User: The target is a cysteine-rich CPCC domain-containing protein from Streptomyces: MTGPRHHPAPPPPPLPPLEELLPCPCCGHRTLGELWAYEICPVCYWEEDPFQLRHPTSGGGPNHGLSLIEAQANYRRIGAVTEEMRRYVRPPRDDEPVDPGFRPADPGRDPFEQGPAHDPMPGDLTTLYYWRPTYWRRHLAP

The starting antibody Fv is: VH: QITLKESGPTLVKPTQTLTLTCTFSGFSLSDGEVRVSWIRQPPGKALEWLASISGADIKLYNPSLKSRLTVTKDTSKNQVVLTMTNMDPVDTATYYCARIGEYGFVYWGQGTLVTVSS VL: DIQMTQSPSSLSTSVGDRVTITCRASQDIKPNLAWYQQKPGKAPKLLIYDATNLESGVASRFSGSGSGTDFTFTISSLQPEDVATYFCQQRLDGVFTFGQGTKLEIK

This is the structural model for those sequences.
């Protein structure tokens, strides 16, 4: 950035309230209706799991051995978590935008936990969204 | 070997609170991915899912019964506890605890019949 | 709330016969449907997941088909040990709903 800008730009749209649609961590689209209800995203077919969001390299959980990082890569490549699930997904609707700041998880940049998950979940599970400024570990090195 | 077993009272009076304990072995709720559920079956009727709790302490409740249900866990004792308030004779059922796997409910307890009557 | 409706409620047929049971969901659940077998006095046993896939160790005479709202469970050749109640269960979300069951008997 070469200096302060004086061009007024329209403000970015506000984030929806927490009780509205929540982001799917695989595709980034706001498609999930209830916080941590283990819903299956209709856009990419990722089954919501707070553990796999907290530990994006883990293949444990309801996604058949697929980690979140692998699912994110698959979605970018083929539009679904697996080739098999391509026939069950649909494009995102206009009311399902990508969450602001969403990007694929990167263990080299994001300070994800290492080792077994012995500690309790954070009290506010929305702080697990690693791409948001409210990420619970935002002040730690990778 | 994964096992689950339900325990608690077999007879409850109307309006009383039911408390059931699921004791399990072969797995632990220290694993945040693991989910244990309560499911009931009135005699001769359909199964009805009641509640689930995960090792990450994520709790889900059947929306039609949510105001009457509380599920908690004790990870060190390998236990999950269901509390259901304001019992009524229509709540007479066999109550199961079960562990959901990636594909469905694979591991079930033997069930415990709870009768609600005057 | 997703409701599951099974048909028929009971069925009596002969060993060797083909058995067909249907399940209808009140909304599109894609392939997110499981089939269970429950024998008297026992906990249910998972037979089929994601509408069409056999659970490990389940006999090949059992099969499932369908997607969306209409699902079918088939026993290709009924055996005496298949006397049980069979029911479907949706798993599109963490709020599971079961069908009312189909009681299968042998004539």
């Amino acid at each position: 950035m070469t200096g302060p800008r004086h061009h007024p730009a329209p403000p970015p749209p506000p984030l929806p309230p927490l009780e509205e649609l929540l982001p799917c961590p695989c595709c980034g689209h706001r498609t999930l209706g209830e916080l941590w209800a283990y819903e299956i995203c209709p856009v990419c077919y990722w089954e919501e799991d707070p553990f796999q969001l907290r530990h994006p390299t883990s293949g444990g959980g309801p996604n058949h051995g697929l980690s979140l990082i692998e699912a994110q890569a698959n979605y970018r490549r083929i539009g679904a978590v697996t080739e098999e699930m391509r026939r069950y997904v649909r494009p995102p609707r206009d009311d399902e935008p990508v969450d602001p700041g969403f990007r694929p998880a990167d263990p080299g940049r994001d300070p994800f936990e290492q080792g077994p998950a012995h500690d309790p979940m954070p009290g506010d599970l929305t702080t697990l969204y690693y791409w948001r400024p409210t990420y619970w570990r935002r002040h730690l090195a990778p | 070997q994964i096992t689950l077993k339900e325990s608690g009272p077999t007879l409850v009076k109307p309006t009383q609170t039911l408390t059931l304990t699921c004791t399990f072995s072969g797995f632990s709720l220290s694993d945040g991915e693991v989910r244990v559920s309560w499911i009931r079956q009135p005699p001769g009727k359909a199964l009805e899912w009641l509640a689930s709790i995960s090792g990450a302490d994520i709790k889900l409740y059947n929306p039609s019964l949510k105001s009457r249900l509380t599920v908690t866990k004790d990870t060190s004792k390998n236990q999950v506890v269901l509390t259901m308030t304001n019992m009524d004779p229509v709540d007479t059922a066999t109550y199961y605890c079960a562990r959901i796997g990636e594909y469905g409910f694979v591991y079930w307890g033997q069930g415990t019949l709870v009768t609600v009557s005057s | 709330d997703i409701q599951m409706t099974q048909s028929p409620s009971s069925l009596s047929t002969s060993v060797g016969d083909r058995v067909t049971i249907t399940c209808r969901a009140s909304q599109d659940i894609k392939p997110n449907l499981a089939w269970y077998q429950q024998k008297p006095g026992k906990a249910p046993k998972l037979l089929i997941y994601d509408a069409t896939n056999l659970e490990s160790g389940v006999a090949s005479r059992f099969s499932g088909s369908g997607s969306g709202t209409d699902f079918t469970f088939t026993i290709s050749s009924l055996q005496p040990e298949d006397v049980a109640t069979y029911f479907c269960q949706q798993r599109l979300d963490g709020v599971f709903t079961f069908g009312q069951g189909t009681k299968l008997e042998i004539k």

Advisor: All structures and binding effects here are computed, and would need experiments to confirm them.

User: With each chain numbered sequentially, heavy-chain Arg35 lies against target Tyr38 and forms a salt bridge with target Glu47. What does Arg35 to Lys do?

Advisor: It gives a far poorer predicted binder, so the start remains the parent, the best design so far. The model cannot place this variant reliably. Lysine keeps the charge, which suggests that arginine's reach or its flat, hydrogen-bonding tip matters too.

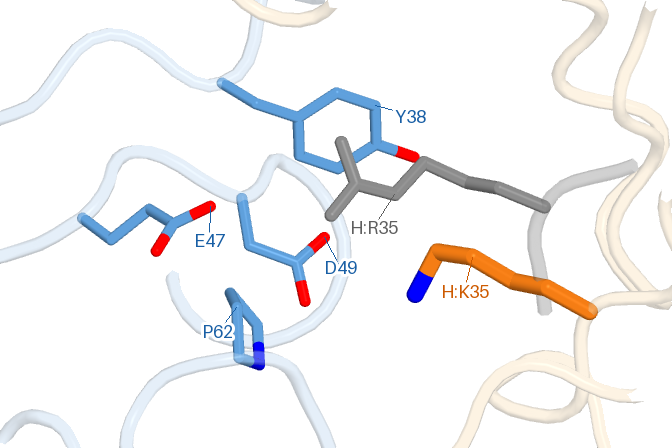
Heavy-chain Arg35 to Lys, with the old side chain gray, the new one orange, and target Tyr38, Glu47, Asp49 and Pro62 blue. Throughout, dashed lines are the polar contacts of just the one model drawn; the description keeps to bonds found in a majority of the models.

User: And heavy-chain Arg35 to Tyr, beside the same target residues?

Advisor: That swap is predicted to be strongly deleterious, and Arg35 stays. No dependable binding geometry emerges, but tyrosine cannot form a salt bridge with target Glu47, a plausible cost.

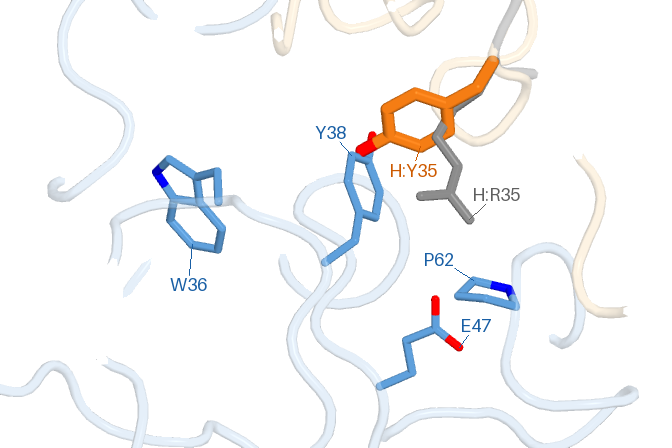
Heavy-chain Arg35 to Tyr, laid onto the parent's pose near target Trp36, Tyr38, Glu47 and Pro62.

User: Heavy-chain Ile58, in CDR-H2, nestles among target Trp36, Tyr38, Pro50 and Leu125. How does Ile58 to Tyr fare?

Advisor: It is predicted to impair binding severely and is dropped. The complex is too uncertain to read contacts from, though the ring may be too large for this hydrophobic patch.

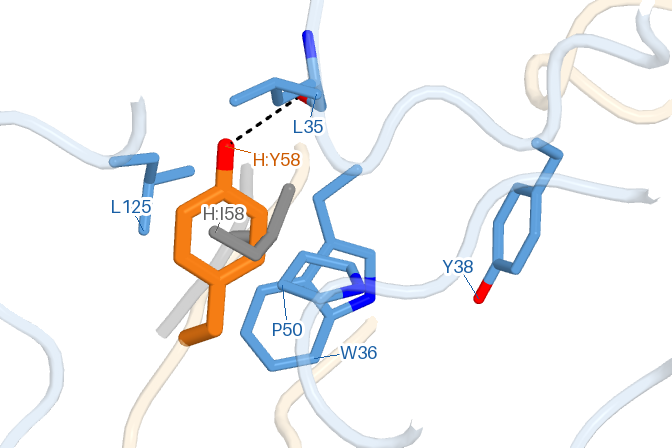
Heavy-chain Ile58 to Tyr, with target Trp36, Tyr38, Pro50 and Leu125.

User: In CDR-H3, heavy-chain Glu102 rests against target His64. What about Glu102 to Ser?

Advisor: This design is a better predicted binder and becomes the parent. Serine keeps the contact with target His64 and adds a hydrogen bond to it from its own backbone. The smaller side chain probably lets the two loops settle closer together.

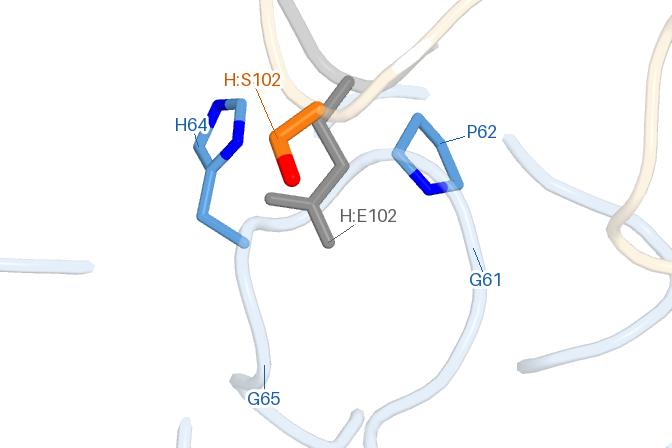
Heavy-chain Glu102 to Ser, beside target Gly61, Pro62, His64 and Gly65.

User: What does heavy-chain Ile58 to Leu do at the patch of target Trp36, Tyr38, Pro50 and Leu125?

Advisor: It is computed to be unfavorable, so the parent keeps isoleucine. Leucine still meets target Trp36, Pro50 and Leu125, but not Tyr38. Heavy-chain Glu33 gains a hydrogen bond to target Ser58, while heavy-chain Arg35 loses its salt bridge with target Glu47. Since leucine and isoleucine are the same size, the position of the branch seems to matter.

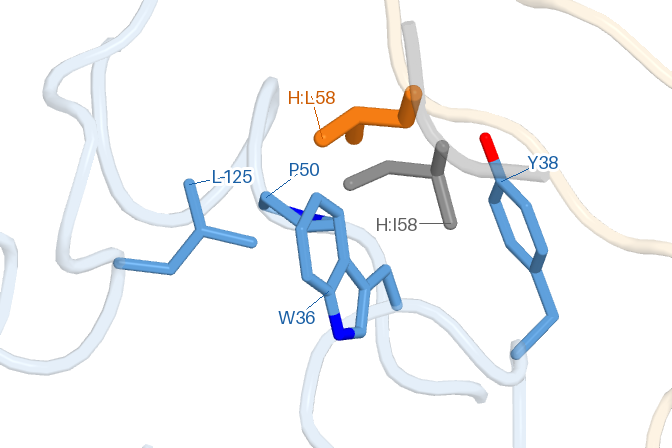
Heavy-chain Ile58 to Leu, among target Trp36, Tyr38, Pro50 and Leu125.

User: Nearby, heavy-chain Ala56 touches target Met121. What happens with Ala56 to Tyr?

Advisor: The result is expected to be a much stronger binder, and Tyr56 joins Ser102 in the parent's heavy chain. The tyrosine retains target Met121, extends to Pro50 and Phe51, and hydrogen-bonds to Arg54. Its ring likely covers nonpolar surface beyond alanine's reach, while its hydroxyl suits the polar edge.

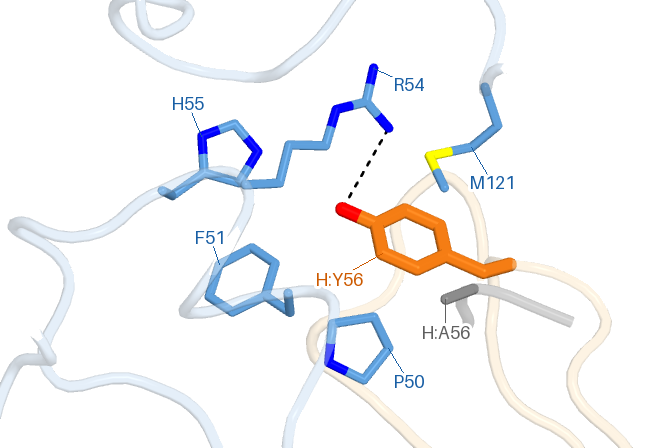
Heavy-chain Ala56 to Tyr, with target Pro50, Phe51, Arg54 and Met121.

User: Light-chain Pro31, in CDR-L1, sits against target Tyr45, Met85 and Tyr88. How about Pro31 to Tyr?

Advisor: That is computed to be highly unfavorable, and proline stays. With no trustworthy pose, the cause is uncertain. Proline's compact ring may fit between the target tyrosines while holding the antibody loop in shape.

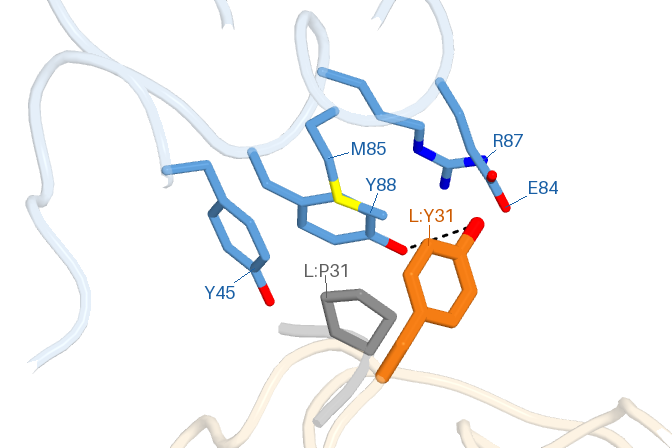
Light-chain Pro31 to Tyr, near target Tyr45, Met85 and Tyr88.

User: Heavy-chain Ile58 now contacts target Trp36, Pro50 and Leu125. What comes of Ile58 to Trp?

Advisor: A far poorer predicted binder, which is set aside. Tryptophan keeps target Trp36 and Leu125 but loses Pro50. Heavy-chain Tyr56 picks up target Ala117 while giving up Pro50 and the bond to Arg54, and light-chain Ser67 parts from target Tyr88. The bulky ring appears to push its neighbor out of place.

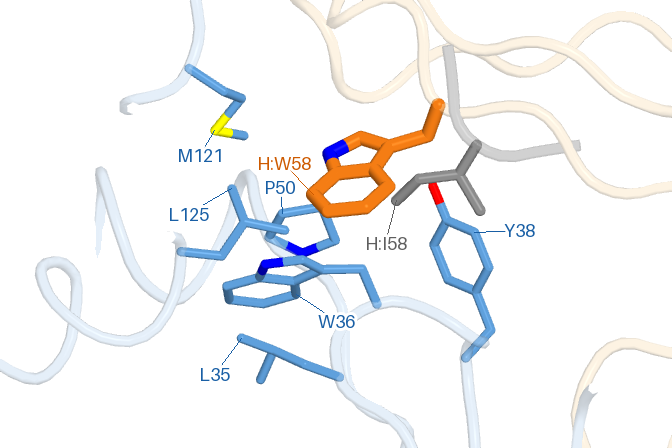
Heavy-chain Ile58 to Trp, with target Trp36, Pro50, Met121 and Leu125.

User: Heavy-chain Leu60 leans on target Ala37 and Tyr38. What does Leu60 to Tyr give?

Advisor: This design is expected to be a much weaker binder, so leucine remains. Tyrosine holds both contacts and adds a hydrogen bond to the backbone of target Trp36. However, heavy-chain Glu33 loses target Gly60, and heavy-chain Tyr56 no longer bonds to target Arg54. Making room for the ring may cost more than the new bond returns.

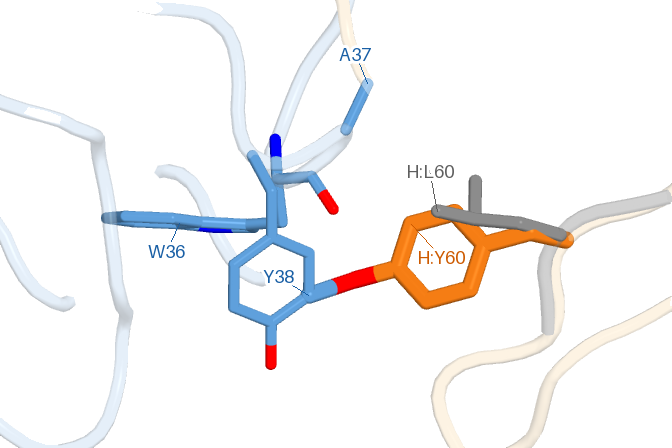
Heavy-chain Leu60 to Tyr, beside target Trp36, Ala37 and Tyr38.

User: Light-chain Val95, in CDR-L3, has no consistent contact with the target. What about Val95 to Arg?

Advisor: The swap is predicted to be beneficial and is carried into the parent. Arginine forms a salt bridge with target Glu34, and light-chain Gly94 gains a backbone-to-backbone hydrogen bond with target Ala37. The long, positive side chain probably reaches a charge that valine cannot use, steadying the loop.

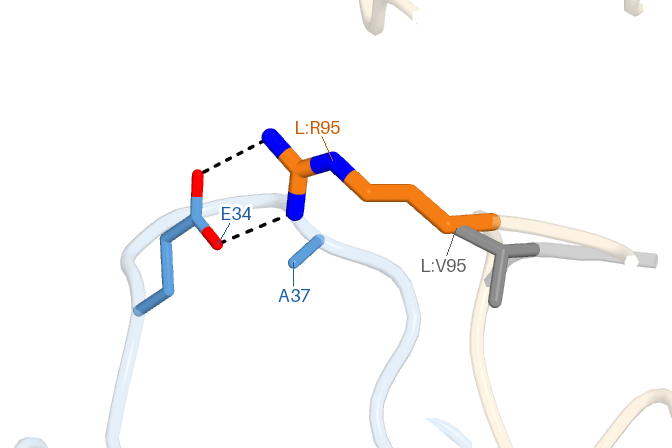
Light-chain Val95 to Arg, with target Glu34 and Ala37.

User: Heavy-chain Gly32, in CDR-H1, only grazes target Phe51. How does Gly32 to Pro do?

Advisor: It is predicted to impair binding and is not kept. Proline makes fuller contact with target Phe51, and heavy-chain Glu33 gains a hydrogen bond to the backbone of target Gly61. But heavy-chain Ile58 loses target Leu125, and heavy-chain Ser102 loses its backbone-mediated bonds with target His64. A stiffer loop may shift how the whole heavy chain sits.

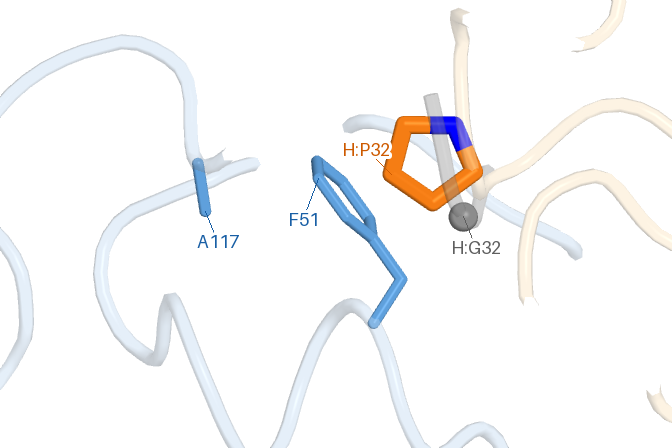
Heavy-chain Gly32 to Pro, near target Phe51 and Ala117.

User: On this parent, where heavy-chain Ile58 touches target Trp36, Pro50 and Leu125, what does Ile58 to Tyr do?

Advisor: Here too it is predicted to be strongly deleterious, leaving the parent unchanged. The new ring trades target Trp36 for Met121. Heavy-chain Tyr56 bonds to target His55 but loses Pro50 and Arg54, and heavy-chain Ser102 loses its bond to the backbone of target His64. Crowding is the likely problem, and probably not just against heavy-chain Tyr56, since this swap also fares badly with alanine there.

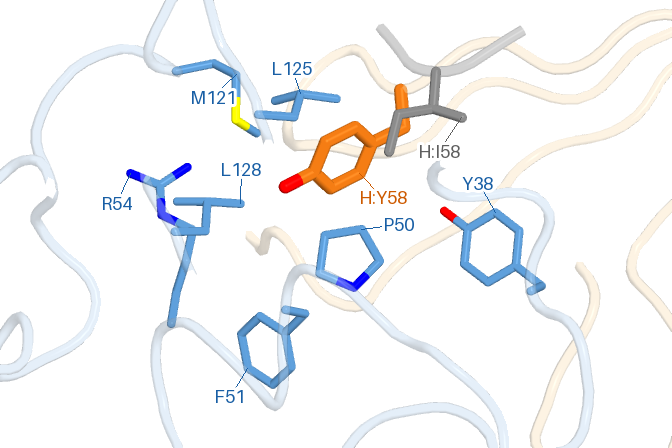
Heavy-chain Ile58 to Tyr, with target Pro50, Arg54, Met121 and Leu125.

User: Heavy-chain Ser102 lies against target Pro62 and His64, hydrogen-bonding to His64 and to the backbone of Gly61, Pro62 and His64. What about Ser102 to Ile?

Advisor: That design is expected to be a weaker binder, so serine stays. Isoleucine touches target His64 but makes none of those hydrogen bonds, and light-chain Asp50 also loses its bond to that histidine. Together with the glutamate result, this suggests the site prefers something both small and polar.

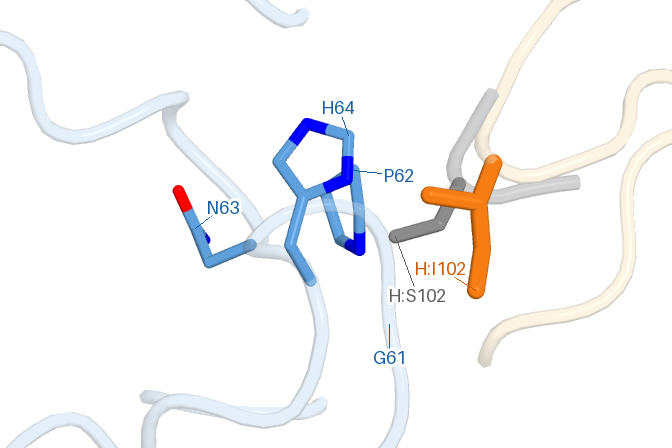
Heavy-chain Ser102 to Ile, beside target Gly61, Pro62, Asn63 and His64.

User: Heavy-chain Glu33 contacts target Phe51 and Gly60. What is the effect of Glu33 to Arg?

Advisor: It is computed to be very unfavorable, and glutamate is retained. Arginine touches the same residues, so the local contacts do not explain the result. Elsewhere, heavy-chain Tyr56 loses its bond to target Arg54, and heavy-chain Ser102 its backbone-mediated bonds with target His64. The reversed charge or added length may unsettle those loops.

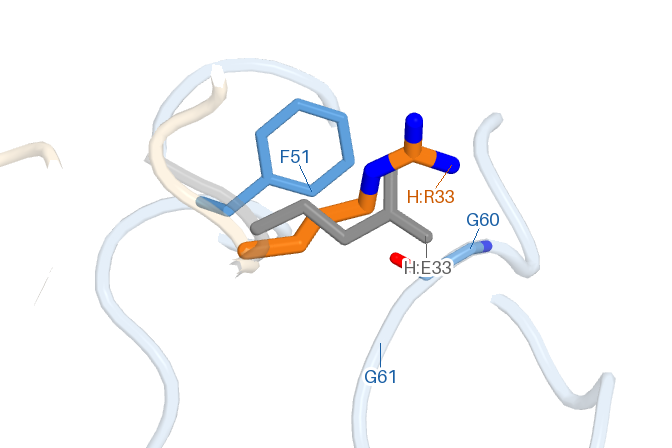
Heavy-chain Glu33 to Arg, with target Phe51, Gly60 and Gly61.

User: Heavy-chain Tyr103 rests on target His64. How does Tyr103 to His compare?

Advisor: It is predicted to be roughly neutral, and the parent stands. The new histidine only brushes target His64, while light-chain Tyr49 comes into contact with that residue. Heavy-chain Ser102 loses backbone-mediated bonds with target Gly61 and His64. The light-chain contact may compensate, though the contacts do not clearly explain the even result.

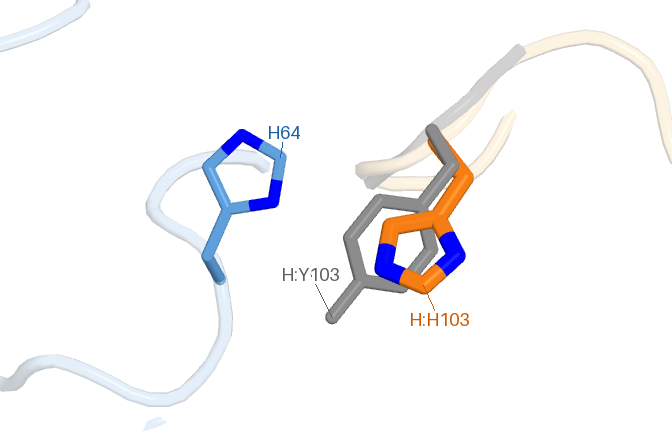
Heavy-chain Tyr103 to His, next to target His64.

User: Which design is best overall?

Advisor: The one combining heavy-chain Ala56 to Tyr and Glu102 to Ser with light-chain Val95 to Arg. It is a far better predicted binder than the start, and its interface is modelled with confidence.

Its sequence is: VH: QITLKESGPTLVKPTQTLTLTCTFSGFSLSDGEVRVSWIRQPPGKALEWLASISGYDIKLYNPSLKSRLTVTKDTSKNQVVLTMTNMDPVDTATYYCARIGSYGFVYWGQGTLVTVSS VL: DIQMTQSPSSLSTSVGDRVTITCRASQDIKPNLAWYQQKPGKAPKLLIYDATNLESGVASRFSGSGSGTDFTFTISSLQPEDVATYFCQQRLDGRFTFGQGTKLEIK

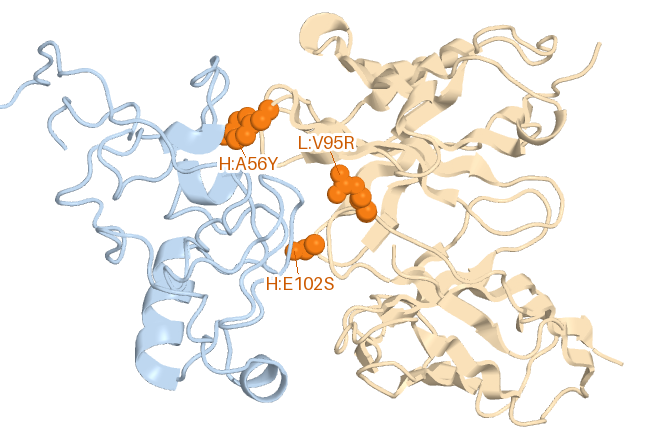
The whole final complex, with the target pale blue, the antibody pale orange, and side chains that differ from the start as orange spheres.

User: What does this target want from a binder?

Advisor: The predictions favor arginines facing its acidic residues: heavy-chain Arg35 and light-chain Arg91 at target Glu47, and light-chain Arg95 at target Glu34. On its nonpolar surface, they favor aromatic heavy-chain Tyr56 over target Pro50, Phe51 and Met121, alongside aliphatic heavy-chain Ile58 and Leu60. Small, polar heavy-chain Ser102 suits the target loop from Gly61 to His64, and compact light-chain Pro31 suits target Tyr45 and Tyr88. Heavy-chain position 103 accepts tyrosine or histidine.

They argue against large rings at heavy-chain positions 35, 58 and 60 or light-chain position 31. On the heavy chain, they also disfavor proline at 32, arginine at 33, isoleucine at 102, and even the conservative lysine at 35 or leucine at 58. A new contact is best judged across the whole interface, because several swaps that add one also lose contacts elsewhere and are predicted to weaken binding.